# Tuning a minibinder against a DUF488 protein

The target is a DUF488 domain-containing protein from Methanoregulaceae.

Target sequence: MLFTSSFTKSAKHPGAVSIARFPPDWYTGRCYFPLAPKPAMLQIGDWAGYRRRYREEILAPLDPDAVLRELGVEGADHDVVLLCFEKNRSHCHRGLVAEWLEKKTGIRVPELDNGPGIQSTLWDQDCR

Starting binder: GKSAVARALERMPFFMRNIVIFVIEKDAEENGTEADLEKVSIEEAKRLLKKNGFSWLIAELDQ

Modelled complex:
């Protein structure tokens, strides 16, 4: 399956794939730069302008089926997890990728849940 | 008032701001605390950027 997540949550996940232009220097996992924003996009001041340019310049030229093949989603023994910096994907290009793949291919690309927090959210902690 | 870091973040391009927030949040998590942008000095933010390989971004904190 394919998921999105952050470097903080999932940098060591065996299926991690960074889609950041400049990942943290301690990150040693896979990178998939065709989905990374271009360096010039780092200068855009607002989300709406960034979102429009990302869709137009990064996503529109790509073949979504080729992207899935290059990521290794088909036939993988484990999940593939796309990483960027933001804690929440609602204002992050990983959310734009998830939306784009869902629209173009019909696959679901959920945000990976916050790890093994089930024990930390069990009945005694759920009384919060 | 806003701290110097918080004011610098308001002036930054969207994506660069997110990198600075990322290094601050990661450091807080490593220390078992919650991130507080009002309590992080410019000098500490620069140190955290260097620690994570973002030395190229340090100048943006100087206004």
């Amino acid at each position: 399956m394919l998921f999105t997540s952050s470097f903080t949550k999932s940098a060591k996940h065996p299926g991690a794939v960074s889609i950041a232009r400049f990942p943290p220097d301690w990150y040693t996992g896979r990178c998939y730069f065709p989905l990374a924003p271009k360096p010039a996009m780092l200068q855009i001041g607002d989300w709406a302008g960034y979102r429009r340019r990302y869709r137009e310049e990064i996503l529109a030229p790509l073949d979504p089926d080729a992207v899935l093949r290059e990521l290794g989603v088909e036939g993988a023994d484990h999940d593939v997890v796309l990483l960027c910096f933001e804690k929440n994907r609602s204002h992050c290009h990983r959310g734009l990728v998830a939306e784009w793949l869902e629209k173009k291919t019909g696959i679901r690309v959920p945000e990976l849940d916050n790890g093994p927090g089930i024990q930390s959210t069990l009945w005694d902690q759920d009384c919060r | 008032g806003k701290s110097a870091v918080a004011r610098a973040l308001e002036r930054m391009p969207f994506f660069m701001r997110n990198i600075v927030i990322f290094v601050i949040e990661k450091d807080a998590e490593e220390n078992g605390t919650e991130a507080d942008l009002e309590k992080v000095s410019i000098e500490e933010a620069k140190r955290l950027l260097k620690k994570n390989g973002f030395s190229w971004l340090i100048a943006e904190l100087d206004q």

Every structure and binding effect described here, however plausible, is computed rather than measured.

## Round 1: position 54

The binder's F54 rests against target P23, P24 and F85. With F to W at position 54, does the binder become less sticky than the starting design, our first reference?

Yes, it is predicted to be far less sticky. The variant has no reliable placement on the target, so the reference stays. The larger double ring may not fit between the prolines and F85.

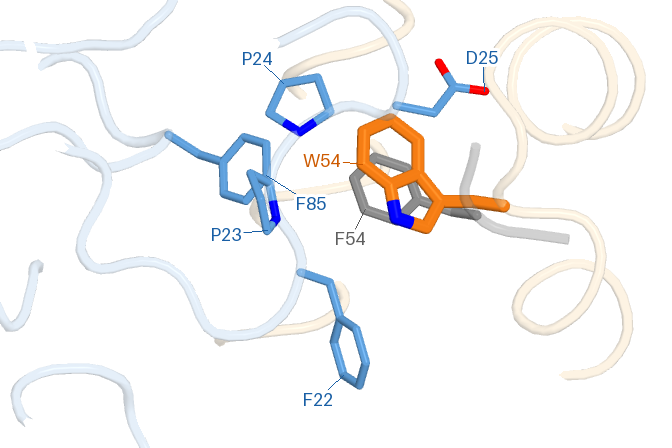
F to W at binder position 54 near target P23, P24 and F85, with the old side chain gray, the new one orange and target residues blue. Here and below, any dashes link polar atoms that lie close in one sampled model; the description keeps to bonds found in a majority of the models.

## Round 2: position 22

The binder's F22 touches target F7, P24, W26 and F85. Does F to G at position 22 favour or disfavour binding?

It strongly disfavours predicted binding, and no dependable complex emerges. Glycine probably leaves this ring-lined patch empty while also loosening the binder's helix. The reference stands.

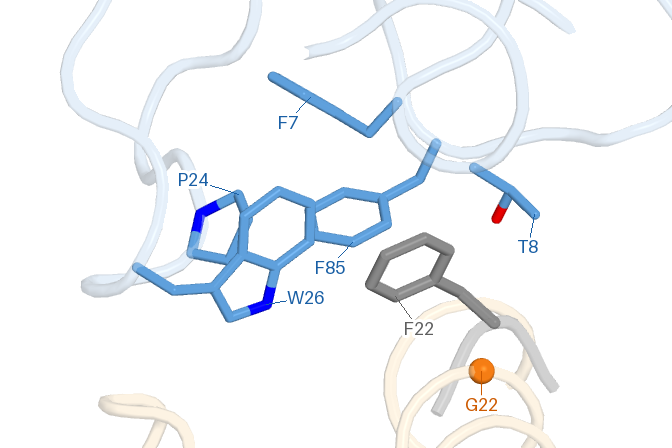
F to G at binder position 22, with target F7, P24, W26 and F85.

## Round 3: positions 18, 43 and 59

The binder's N18 hydrogen-bonds to target E86, while its E43 and A59 have no lasting target contact. With N to G at position 18, E to S at 43 and A to P at 59, does it gain or lose affinity?

It gains predicted affinity and becomes the reference. G18 only grazes target F85, S43 and P59 stay off the interface, and binder F15 now reaches target Y50. The bond to E86 seems dispensable, though no single substitution can take the credit.

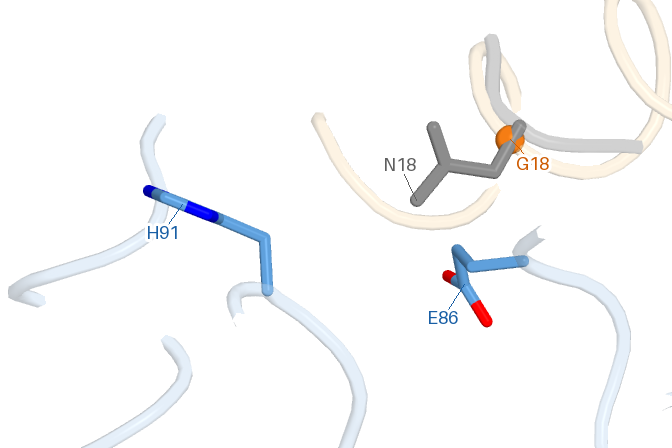
N to G at binder position 18, with target E86 and H91.

## Round 4: position 14

The binder's F14 lies against target D46, W47, Y50 and H91, and forms a backbone-to-backbone hydrogen bond with I44. Does F to P at position 14 make the binder less sticky?

Yes, far less in the prediction, which finds no convincing bound arrangement. Proline has neither an aromatic ring nor a backbone NH, so it could disrupt both kinds of contact. The reference is unchanged.

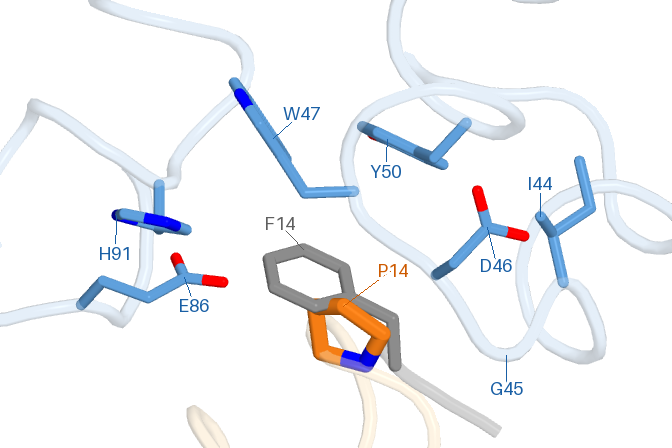
F to P at binder position 14, with target I44, W47, Y50 and H91.

## Round 5: position 26

The binder's K26 leans on target W26. Is binding favoured or disfavoured by K to L at position 26?

Predicted binding is favoured, and this variant is the new reference. L26 keeps the W26 contact and adds target T8. An uncharged, helix-friendly side chain probably suits the tryptophan ring and threonine methyl better than flexible lysine does.

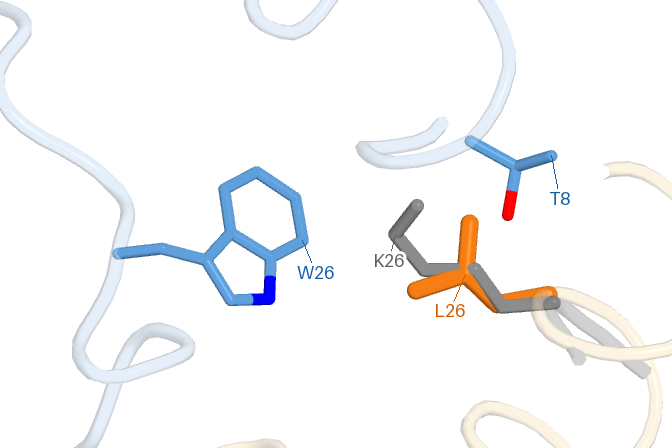
K to L at binder position 26, with target T8 and W26.

## Round 6: positions 19, 25 and 52

The binder's I19 touches target F85 and its E25 touches K87. Its N52 hydrogen-bonds to target W26 and, backbone to backbone, to D25. Is affinity gained or lost with I to L at position 19, E to D at 25 and N to E at 52?

Predicted affinity drops sharply, leaving the binder's placement uncertain and the reference in place. A negative charge beside target D25 is one suspect, but the other two substitutions could also be responsible.

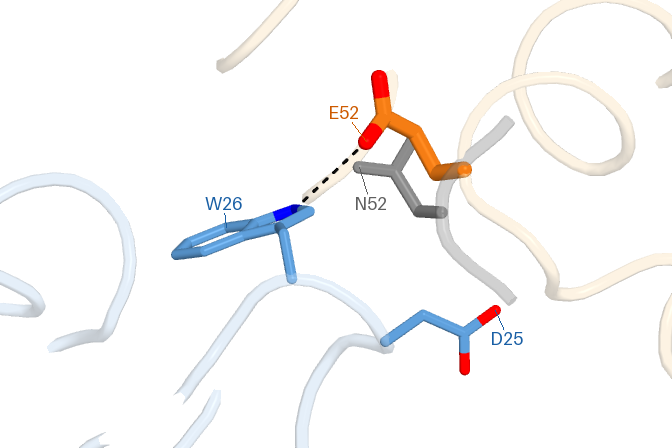
N to E at binder position 52, with target D25 and W26.

## Round 7: positions 17, 25 and 26

The binder's R17 hydrogen-bonds to the backbone of target G45, E25 meets K87, and L26 meets T8 and W26. Do R to K at position 17, E to I at 25 and L to F at 26 make it less sticky?

Yes, it is modelled as much less sticky, so the reference holds. F26 keeps leucine's partners, but K17 and I25 have no consistent ones. Binder F14, F15 and G53 also lose contact with target D46, Y50 and D25, respectively. The binder may sit less snugly, though the cause cannot be isolated.

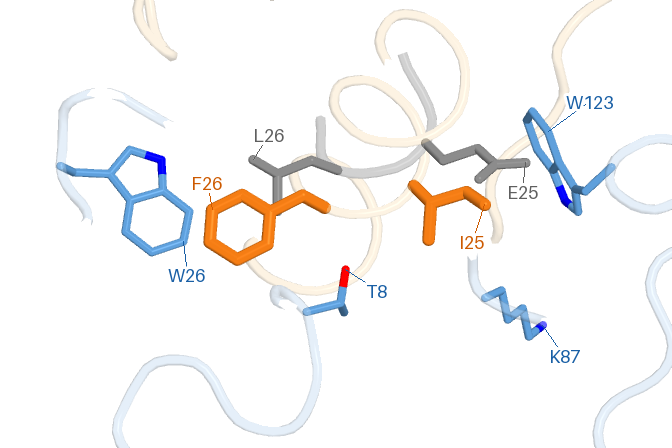
L to F at binder position 26 and E to I at 25, with target T8, W26 and K87.

## Round 8: positions 16, 25 and 29

The binder's M16, E25 and E29 touch target L42, K87 and T8, respectively. Do M to F at position 16, E to R at 25 and E to Y at 29 favour or disfavour binding?

They disfavour predicted binding and are not kept. All three positions retain their partners, and R25 and Y29 also reach target W123. However, binder F15 leaves target Y50, and binder W56 leaves L42. These losses, or placing arginine near the positive K87, may outweigh the added contact.

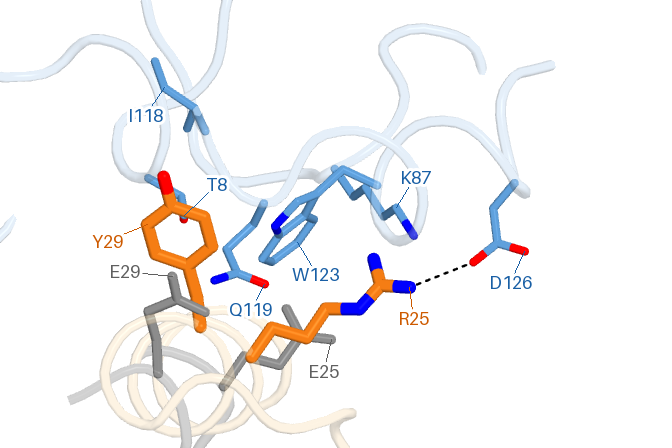
E to Y at binder position 29 and E to R at 25, with target T8, K87 and W123.

## Round 9: positions 13, 17 and 25

The binder's P13 sits against target Q43, R17 bonds to the G45 backbone, and E25 touches K87. Does it gain or lose affinity with P to Q at position 13, R to N at 17 and E to D at 25?

It loses a great deal of predicted affinity and has no trustworthy bound position. The reference remains. Glutamine may relax the loop, and the shorter N17 and D25 may fall short of their partners, but these effects cannot be separated.

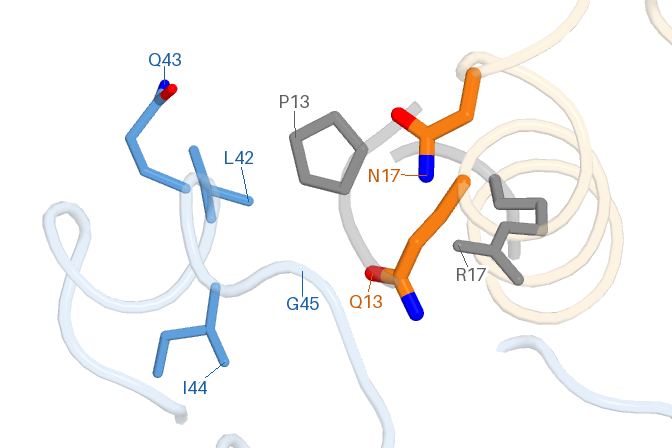
P to Q at binder position 13 and R to N at 17, laid onto the reference's pose beside target Q43 and G45.

## Round 10: position 27

The binder's D27 has no persistent target contact. Does D to Y at position 27 make the binder less sticky?

No, it is predicted to be about equally sticky. Y27 finds no partner either, which likely explains the indifference. The reference keeps D27.

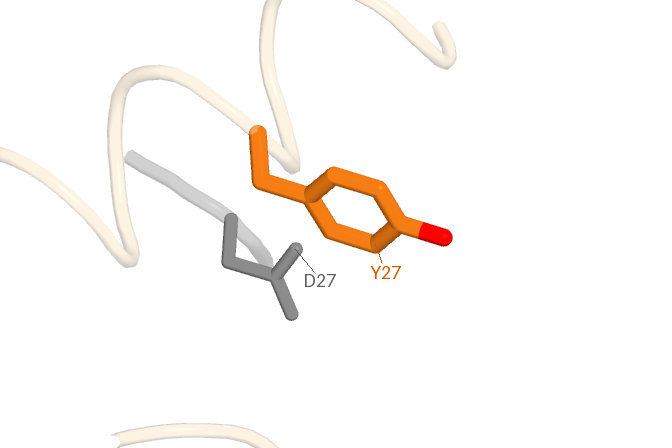
D to Y at binder position 27, with no target residue close enough to draw.

## Round 11: positions 12, 14 and 29

The binder's M12 brushes target G45, F14 bonds to I44 and touches D46, W47, Y50 and H91, and E29 meets T8. Is binding favoured or disfavoured by M to I at position 12, F to Y at 14 and E to S at 29?

Computed binding is disfavoured, and the reference stays. Y14 preserves its contacts and adds a hydrogen bond to the backbone of target H91, while I12 loses touch and S29 only skims T8. The new bond may not repay those losses or the cost of taking a hydroxyl out of water.

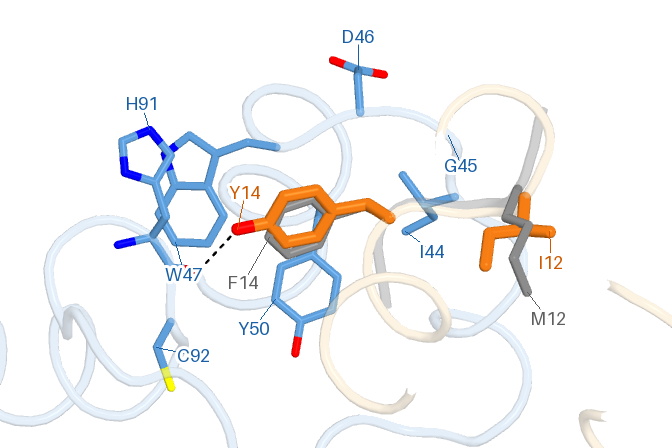
F to Y at binder position 14 and M to I at 12, with target G45, W47, Y50 and H91.

## Round 12: position 26

The binder's L26 contacts target T8 and W26. Does L to P at position 26 gain or lose affinity?

The predicted loss is large, with no credible docked structure. Proline within a helix breaks its hydrogen bonding, and here it probably distorts the helix that carries much of the interface. The reference keeps L26.

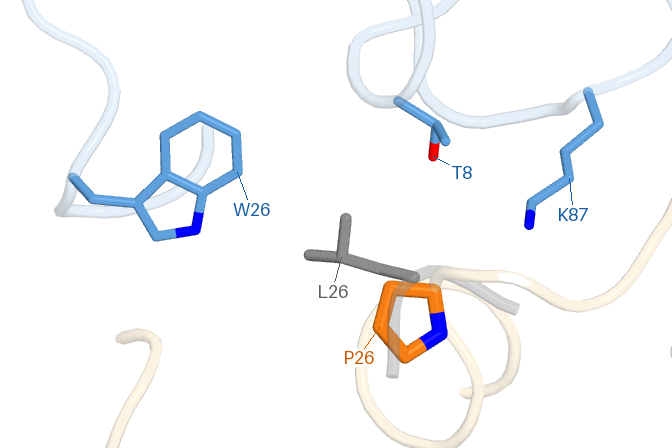
L to P at binder position 26, with target T8, W26 and K87.

## Round 13: position 15

The binder's F15 touches target P37, L42, Y50 and F85. With F to A at position 15, does the binder become less sticky?

No, it is predicted to become far stickier, and it takes over as the reference. A15 touches only L42 and Y50. Next door, binder F14 gains a backbone-to-backbone hydrogen bond with target G45, although binder G53 loses its bond to D25. The ring may have been too bulky, with a methyl letting the start of the helix settle against the target.

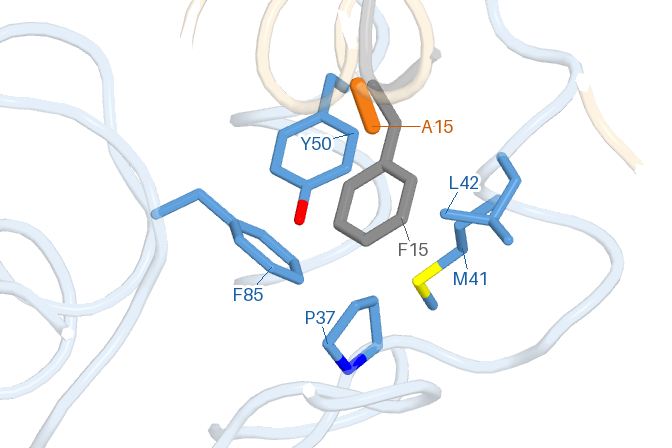
F to A at binder position 15, with target P37, L42, Y50 and F85.

## Round 14: position 54

The binder's F54 still spans target P23, P24 and F85. Does F to V at position 54 favour or disfavour binding?

It heavily disfavours modelled binding and is dropped. V54 reaches only F85. Binder A15 also loses target L42, and binder L26 loses T8 and W26, suggesting a shift of the whole binder. With tryptophan also faring poorly, this site seems to suit phenylalanine's size and shape.

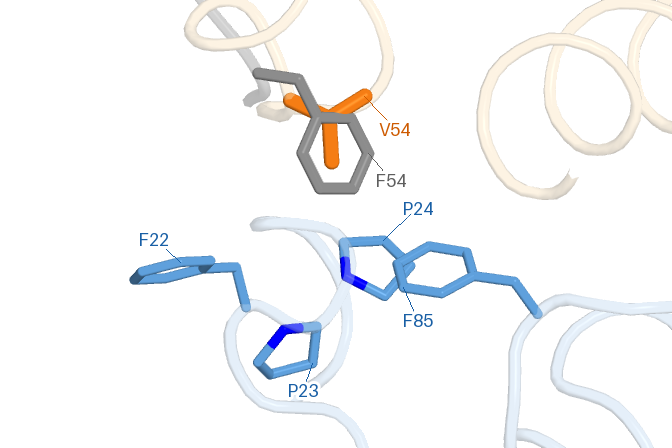
F to V at binder position 54, with target P23, P24 and F85.

## Round 15: positions 15, 16 and 18

The binder's A15 touches target L42 and Y50, M16 touches L42, and G18 grazes F85 and E86. Is affinity gained or lost with A to D at position 15, M to K at 16 and G to N at 18?

Much predicted affinity is lost, so the reference stands. D15, K16 and N18 hydrogen-bond to target Y50, Q43 and E86, respectively. But D15 puts a negative charge near E86, K16 gives up L42, and binder F14 loses target G45 and D46. Repulsion and lost nonpolar contact plausibly outweigh the new bonds.

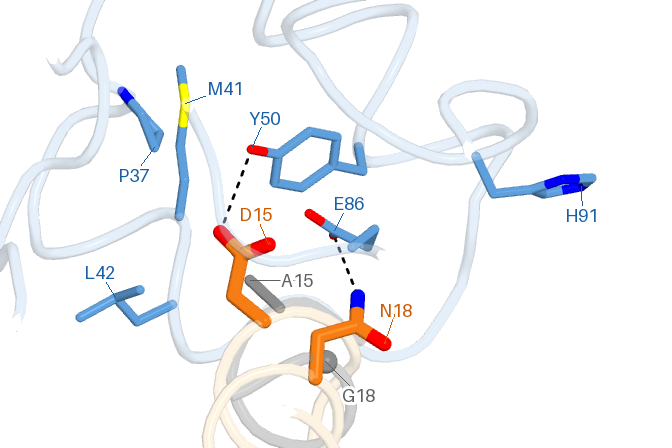
A to D at binder position 15 and G to N at 18, with target L42, Y50 and E86.

## Round 16: positions 15, 26 and 51

The binder's A15 meets target L42 and Y50, L26 meets T8 and W26, and K51 brushes D25. Do A to I at position 15, L to A at 26 and K to L at 51 make it less sticky?

Yes, it is expected to be less sticky, and the reference is retained. I15 adds target P37 and M41, A26 loses W26 and only skims T8, and L51 still brushes D25. Crowding at 15 and a gap at 26 would fit earlier rounds, but neither is tested alone here.

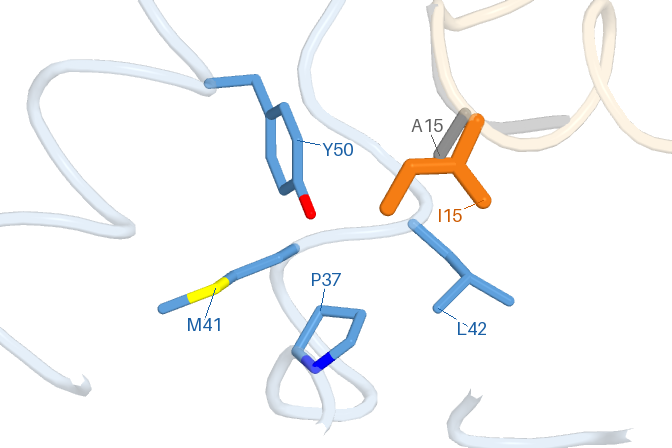
A to I at binder position 15, with target P37, M41, L42 and Y50.

## Round 17: position 29

The binder's E29 rests against target T8. Does E to Q at position 29 favour or disfavour binding?

It does neither, with predicted binding about the same. Q29 hydrogen-bonds to the T8 backbone, perhaps merely replacing a bond to water. The reference keeps E29.

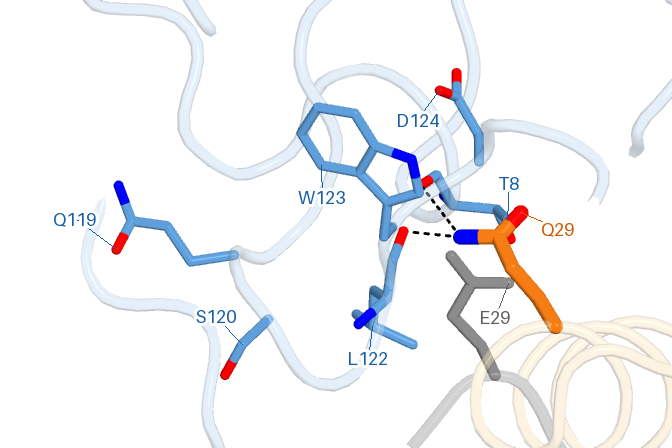
E to Q at binder position 29, with target T8 and W123.

## What this target wants from a binder

The best design comes from round 13. It carries F to A at position 15, N to G at 18, K to L at 26, E to S at 43 and A to P at 59. Its modelled interface is confident, and it is predicted to bind far better than the starting design.

Final binder: GKSAVARALERMPFAMRGIVIFVIELDAEENGTEADLEKVSISEAKRLLKKNGFSWLIPELDQ

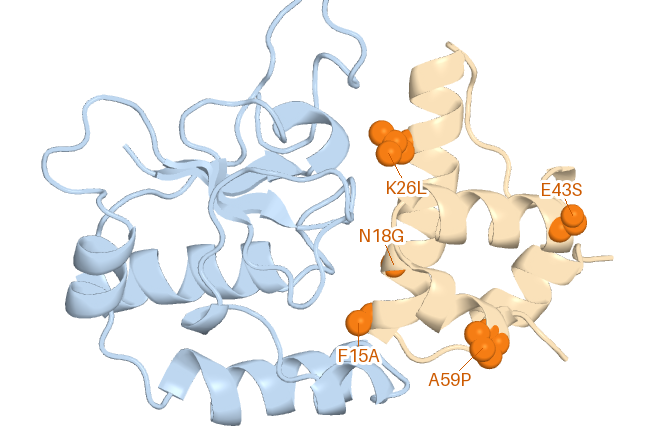
The final complex, with the target pale blue, the binder pale orange and the side chains that differ from the start as orange spheres.

The predictions favour phenylalanine at three binder positions. F14 lies against target W47, Y50 and H91, with its backbone bonded to I44 and G45. F22 covers target F7, P24 and F85, and F54 covers P23, P24 and F85. Beside these, they favour a small nonpolar side chain at binder position 15 and leucine at 26, against target T8 and W26.

Binder P13, M16, I19 and W56 add further packing, while R17 and N52 supply hydrogen bonds. None is changed alone, so keeping them is a precaution, as is keeping E25 and G18. Position 27 tolerates tyrosine, and 29 tolerates glutamine.

The predictions argue against proline at binder position 14 or 26, glycine at 22, resizing F54 and a bulky ring at 15. More tentatively, they discourage negative charges near target E86 or D25. Extra contacts and hydrogen bonds do not reliably help, and the computed preference appears to be for side chains that fit their space.